The binder covered a surface of a thioredoxin family protein from Bacteroidota made up of one helix face, the start of another helix and the nearby loops. This surface combined exposed backbone and nonpolar side chains with a lysine and a pair of serines, and the binder met it with its third and fourth helices.

Target sequence: MTPETLSELKNNEPAVMLYFHNDVCGVCKVLWPKVEALMRERFPLIKVVRVDANESRELAGQIQMMSIPGLLLYMDGHEYYRGNGMVSMSQMEEQIARPYHLMFDQA

Starting binder: PNYSPEEVEEALDRMREIFAEMAEKYGLDDEDRAKIDRILDILRNYPDLLIEVLGNLIQASQAPNREEAVEYIELFLEAAEAQQ

The predicted pose of the binder on its target:
């Protein structure tokens, strides 16, 4: 993923989450199923995109993604959530829930 | 690449320090402390994952509450057990 591809993605999607990983990250392997399940079950209108950090070094440098696993949530092109390294599912859910419901729910 | 026994032991010592601080800060119980001991026991034999977990551990030690700190410990244990 390049900075240009991210810019297009942010402009074309109301909400997008990036999940930064690589092939040798043991923590990424155990965290991904939990992130996927949470996003699918609680936040299905957020597009989730897996990003290989080794293939996306320019982007990672530009957005200051310092470690993997890494998470970035953009809503209306603005960053609303960032997780660097290990992340708590309960903290992530709490931080995403309010902006998600404001964007997608009328009640 | 291979890590020397000295490098592995230094990383384990640093992890023990951080986990000890977490245990006191969050009031971790005997069950949580047993999970920590098991993480250290496993990671001694998996230096690449040991370094990976150590890099994440400072952030885990700054969890806002005990519940989230325990979530991190359980994730580290799951990652360690997946190596076996």
């Amino acid at each position: 993923m390049t900075p240009e591809t991210l810019s297009e993605l942010k402009n074309n999607e109301p909400a997008v989450m990036l999940y930064f990983h690589n092939d040798v990250c043991g923590v990424c392997k155990v965290l991904w199923p939990k992130v996927e399940a949470l996003m699918r079950e609680r936040f299905p209108l957020i597009k989730v995109v897996r990003v290989d950090a080794n293939e996306s070094r320019e982007l990672a440098g530009q957005i200051q993604m310092m470690s993997i696993p890494g998470l970035l949530l953009y809503m209306d092109g603005h960053e609303y959530y960032r997780g660097n390294g290990m992340v708590s599912m309960s903290q992530m859910e709490e931080q995403i829930a309010r902006p998600y419901h404001l964007m997608f729910d009328q009640a | 690449p291979n890590y020397s026994p000295e490098e592995v032991e230094e990383a384990l010592d640093r992890m023990r320090e951080i986990f000890a601080e977490m245990a006191e800060k969050y009031g971790l119980d005997d069950e949580d402390r047993a999970k920590i001991d098991r993480i250290l026991d496993i990671l001694r034999n998996y230096p690449d994952l040991l370094i990976e977990v150590l890099g994440n551990l400072i952030q885990a030690s700054q969890a806002p509450n005990r519940e989230e700190a325990v979530e991190y410990i359980e994730l580290f244990l799951e990652a360690a057990e997946a190596q076996q």

All structures and binding effects described here came from computational prediction, not laboratory measurement. Each mutant was made from and compared with the parent, the best design up to that point. Edited positions always belong to the binder.

## Mutant 1: E52→L/E68→L

In the prediction, E52→L/E68→L seemed not to matter for binding. E52 had hydrogen-bonded to the backbone of target G26 and V27, whereas leucine only touched V27. L68 stayed against target Q91 but left S88. Elsewhere, binder V53 reached target M86, while Q59 lost its bond to target N84 and Y72 its contacts with M86 and V87. Gains and losses may have cancelled, and the parent was retained.

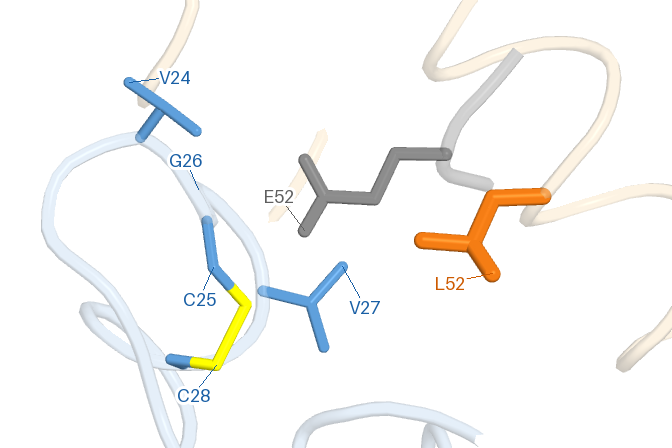
E52→L beside target V24 to C28, with the old side chain in gray, the new one in orange and target residues in blue. Dashes in these pictures mark polar contacts in a single prediction; the text counts only contacts that most of the models share.

## Mutant 2: E71→D/Y72→R

The predicted outcome of E71→D/Y72→R was a large loss of binding. E71 had hydrogen-bonded to target S88 and S90, and Y72 had rested on target M86 and V87. The mutant could not be docked reliably. Either the shorter acid or a charge beside nonpolar residues could have been responsible.

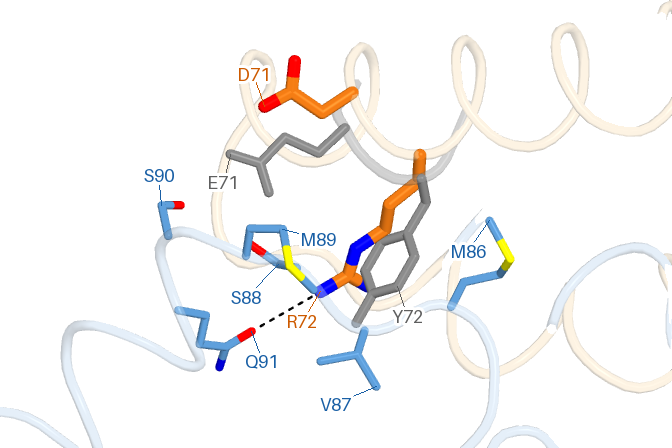
E71→D/Y72→R beside target M86 to Q91.

## Mutant 3: E78→P

When introduced into the fourth helix, E78→P severely impaired predicted binding. E78 had formed a salt bridge with target K34 and lain against V30. Proline removed the charge and may also have distorted the helix, and no dependable complex emerged.

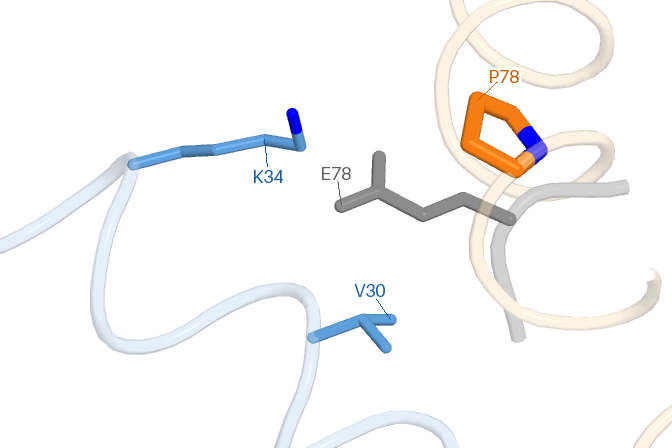
E78→P, laid onto the parent's pose, with target V30 and K34.

## Mutant 4: E78→A

E78→A seemed to hurt modelled binding badly, and the binder's placement became uncertain. Alanine suits helices well, so the missing glutamate contacts with target K34 and V30 were a likelier cause than backbone strain.

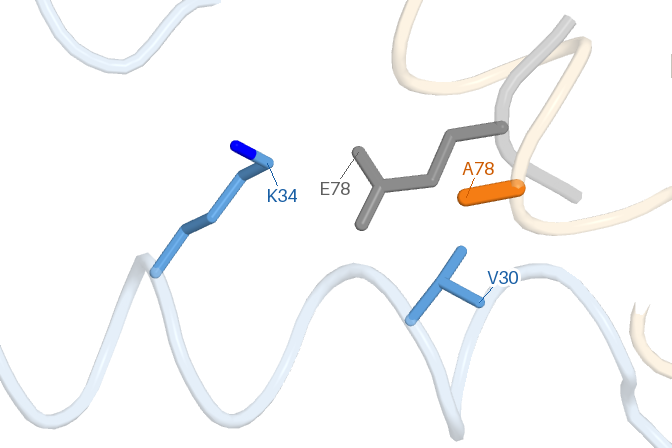
E78→A with target V30 and K34.

## Mutant 5: Q59→R

The computed outcome of Q59→R was a loss of binding. Q59, in the third helix, had hydrogen-bonded to the backbone of target N84. The longer, charged arginine may have fitted poorly there, although no trustworthy structure was available to show it.

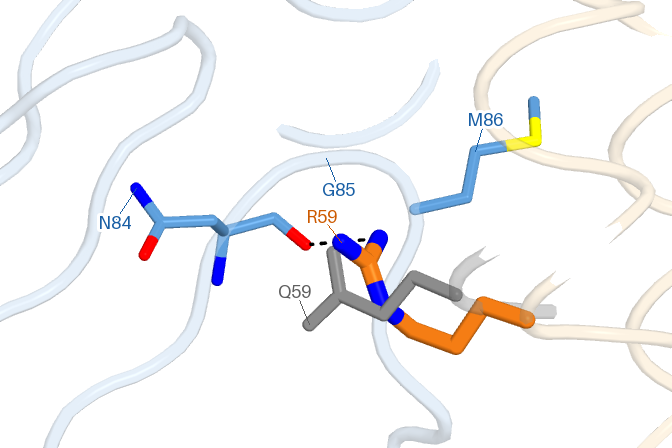
Q59→R with target N84, G85 and M86.

## Mutant 6: F76→R

Once introduced, F76→R impaired predicted binding and left the binding mode unresolved. The ring of F76 had lain against target M86, and a charged group was probably a poor partner for that nonpolar side chain.

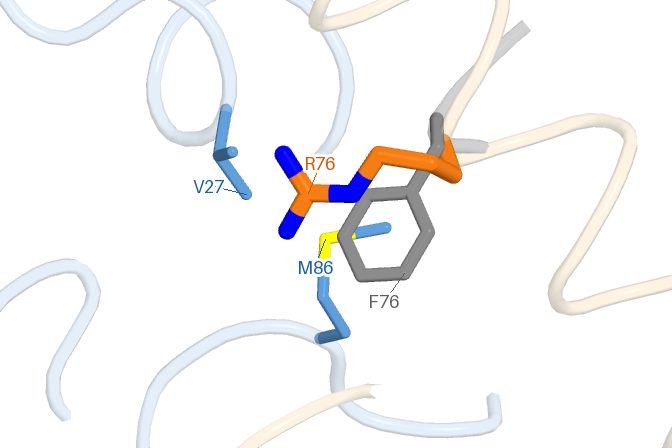
F76→R with target V27 and M86.

## Mutant 7: A79→L

A79→L appeared to weaken binding in the model. Alanine had sat against target V30, and with leucine no clear arrangement was found. The helices may have approached too closely here to admit a larger residue.

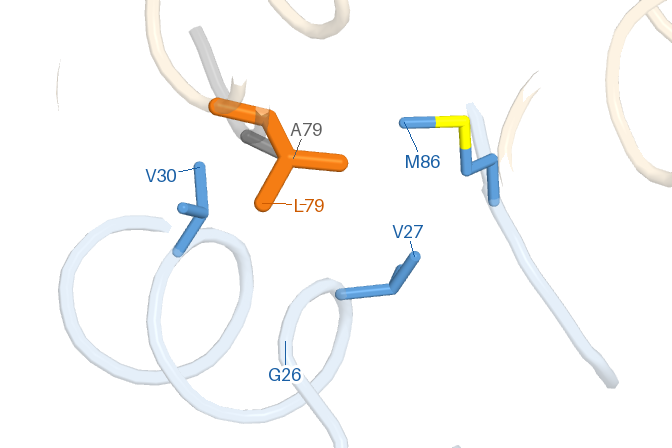
A79→L with target G26, V27, V30 and M86.

## Mutant 8: E78→M

The predicted outcome of E78→M was a large drop in binding, without a settled complex. Methionine offered length and a nonpolar surface for target V30, but no charge for K34. Together with proline and alanine, it pointed to the salt bridge as the main contribution of E78.

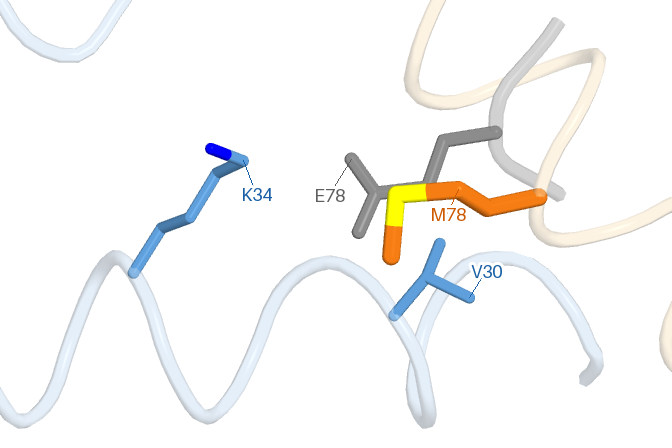
E78→M with target V30 and K34.

## Mutant 9: L75→F

Introducing L75→F impaired computed binding. Leucine had fitted between target K34 and M86, whereas the mutant had no well-defined position. Both side chains are hydrophobic, so the size or rigidity of the ring was the probable obstacle.

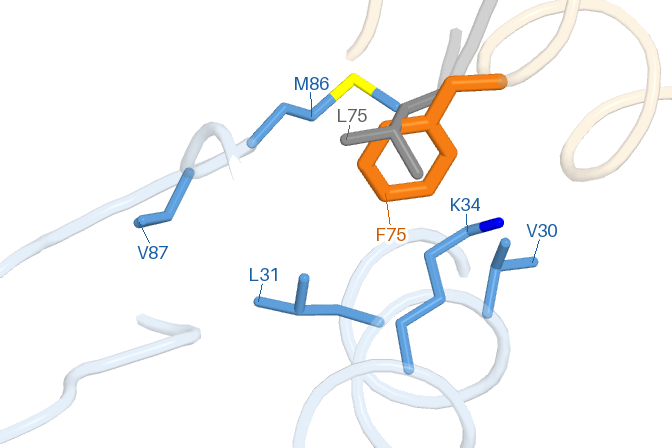
L75→F with target V30, L31, K34, M86 and V87.

## Mutant 10: E71→Y

E71→Y seemed to help predicted binding. Tyrosine exchanged the hydrogen bonds to target S88 and S90 for one to the V87 backbone. Binder E68 now bonded to S90, and Q59 gained contact with target M86, although N56 lost its bond to the M86 backbone and Y72 left V87. With E68 serving the serines, tyrosine may have been free to add a backbone anchor. This mutant became the parent.

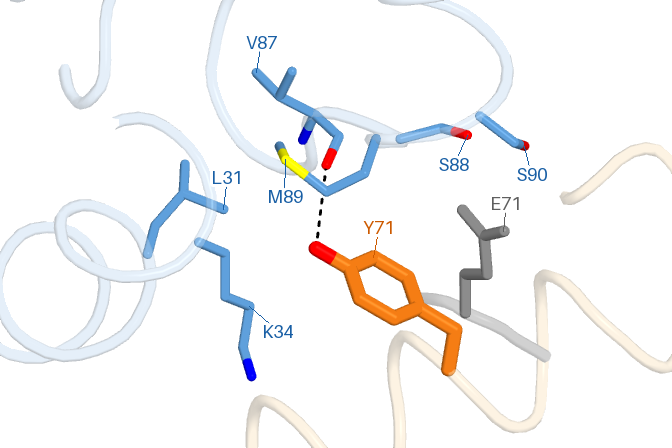
E71→Y with target L31, K34 and V87 to S90.

## Mutant 11: Y72→Q

The modelled outcome of Y72→Q was a large loss of binding, and the complex became ill-defined. Y72 had covered target M86 in the parent, and a smaller, polar amide probably could not replace its aromatic surface.

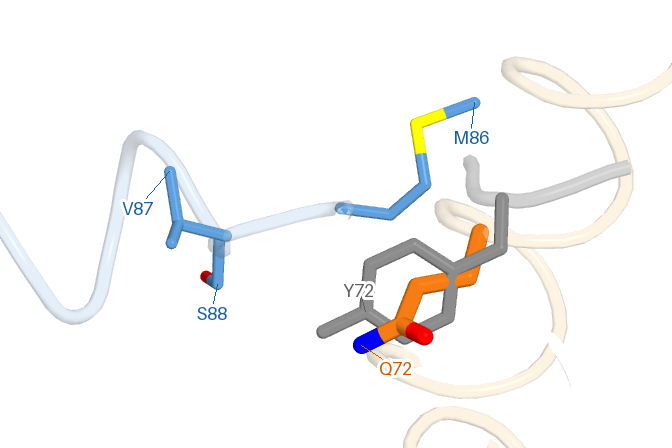
Y72→Q with target M86, V87 and S88.

## Mutant 12: Q59→W

When placed in this parent, Q59→W impaired predicted binding and gave no credible docking. Q59 had touched target M86 and hydrogen-bonded to the backbone of N84 and M86. As with arginine, the result suggested that a larger side chain fitted poorly against this stretch.

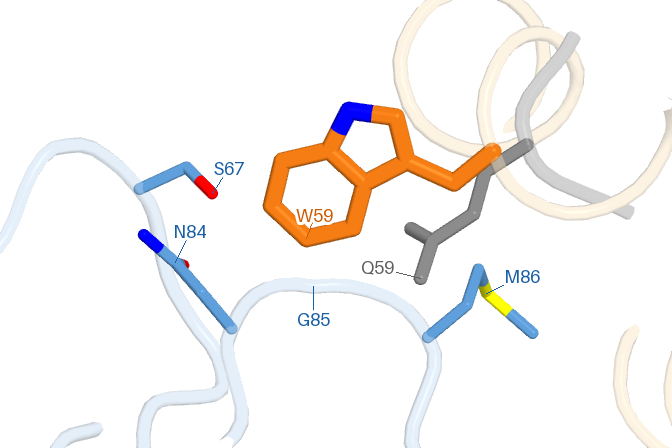
Q59→W with target S67, N84, G85 and M86.

## Mutant 13: E52→L

E52→L on its own seemed to hurt computed binding severely, leaving the binder without a reliable position. Leucine could not reproduce the glutamate's hydrogen bonds to target G26 and V27, where a helix begins and backbone NH groups typically welcome an acid. The same edit had been tolerated in mutant 1, perhaps because E68→L compensated or because that parent still carried E71.

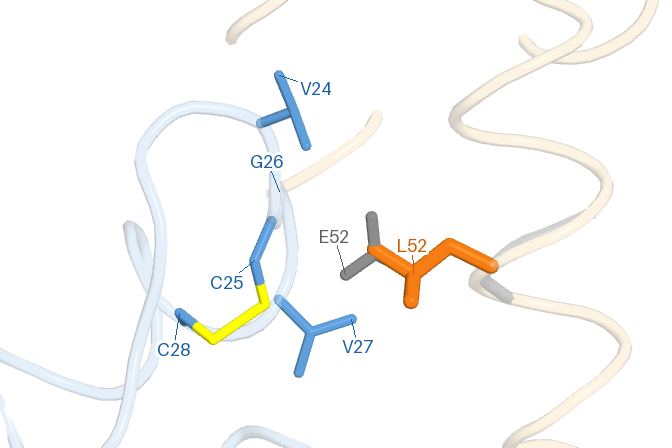
E52→L, laid onto the parent's pose, with target V24 to C28.

## Mutant 14: E68→I

The predicted outcome of E68→I was a gain in binding. E68 had hydrogen-bonded to target S88 and S90, while isoleucine settled against S88 and Q91. Binder Y71 lost its bond to the V87 backbone but met target K34, Y72 reached S88, and L75 left M86. Close nonpolar contact may have been worth more here than exposed hydrogen bonds, which compete with water. The edit was carried forward alongside Y71.

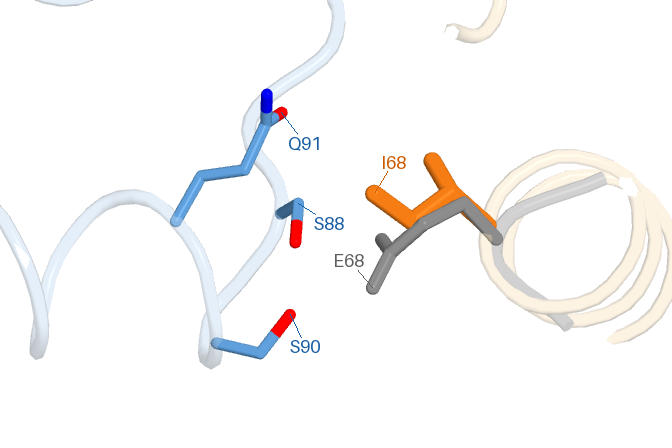
E68→I with target S88, S90 and Q91.

## Mutant 15: Y72→Q

When introduced into the new parent, Y72→Q again sharply impaired modelled binding, and no convincing complex formed. The tyrosine had been touching both target M86 and S88. The repeat on a different background strengthened the inference that its ring was needed.

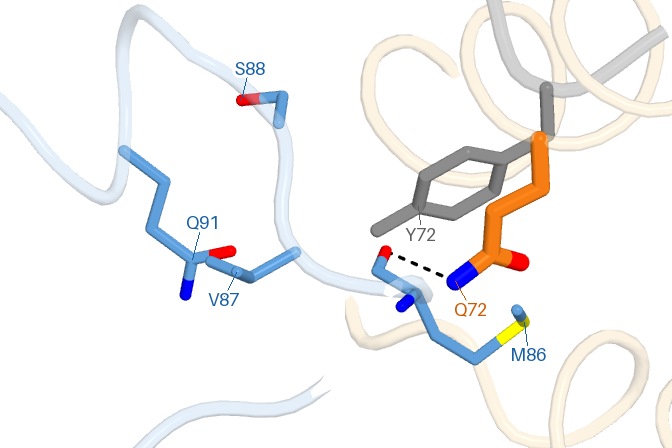
Y72→Q with target M86, V87, S88 and Q91.

## Mutant 16: N56→F/Y71→E

N56→F/Y71→E seemed to help binding in the prediction. N56 had touched only target M86, whereas phenylalanine spread across V27, P69, G85 and M86. The restored E71 gave up the tyrosine's contact with target K34 but hydrogen-bonded to S88, S90 and the M89 backbone. Binder A60 also reached M86, and L75 reached V27. The ring plausibly filled a nonpolar patch while glutamate supplied the serine bonds that I68 could not, but neither edit could be credited alone. Both were kept.

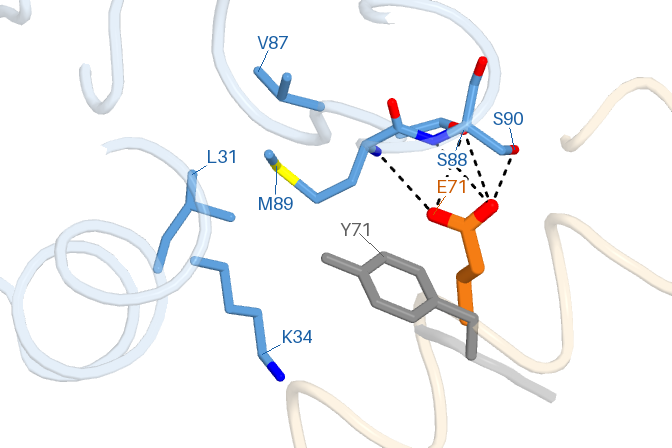
Y71→E with target L31, K34 and V87 to S90.

## What the predictions favored for this target

Mutant 16 was the best design overall, with a confidently modelled interface and far better predicted binding than the start. Because position 71 had returned to glutamate, it differed from the start only by N56→F and E68→I.

Final binder: PNYSPEEVEEALDRMREIFAEMAEKYGLDDEDRAKIDRILDILRNYPDLLIEVLGFLIQASQAPNREIAVEYIELFLEAAEAQQ

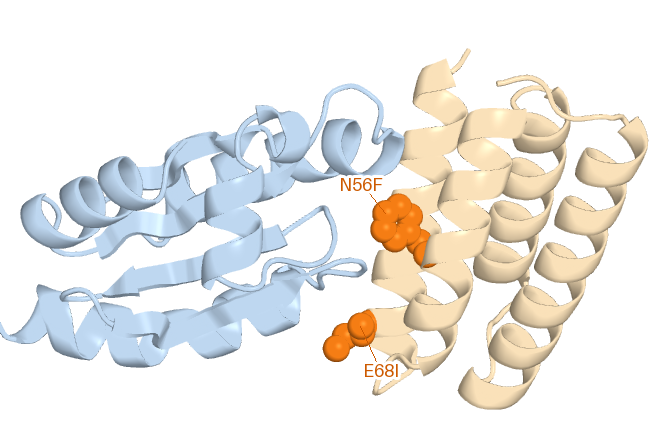
The final complex, with the target in pale blue, the binder in pale orange and side chains that differ from the start as orange spheres.

The predictions favored a nonpolar center around target M86 and V27, supplied by the aromatic binder residues F56, Y72 and F76. Along the target helix they favored moderate size, with leucine at binder position 75 and alanine at 79. Isoleucine suited position 68, against target S88 and Q91.

Around this center they favored specific polar partners: binder E78 for target K34, E52 for the G26 and V27 backbone, and Q59 for the N84 and M86 backbone. Position 71 accepted tyrosine or glutamate depending on its neighbors, with glutamate serving the target serines in the best design. The predictions argued against removing the acid at 78, replacing E52 with leucine alone, putting glutamine at 72 or arginine at 76, and adding bulk at 59, 75 or 79.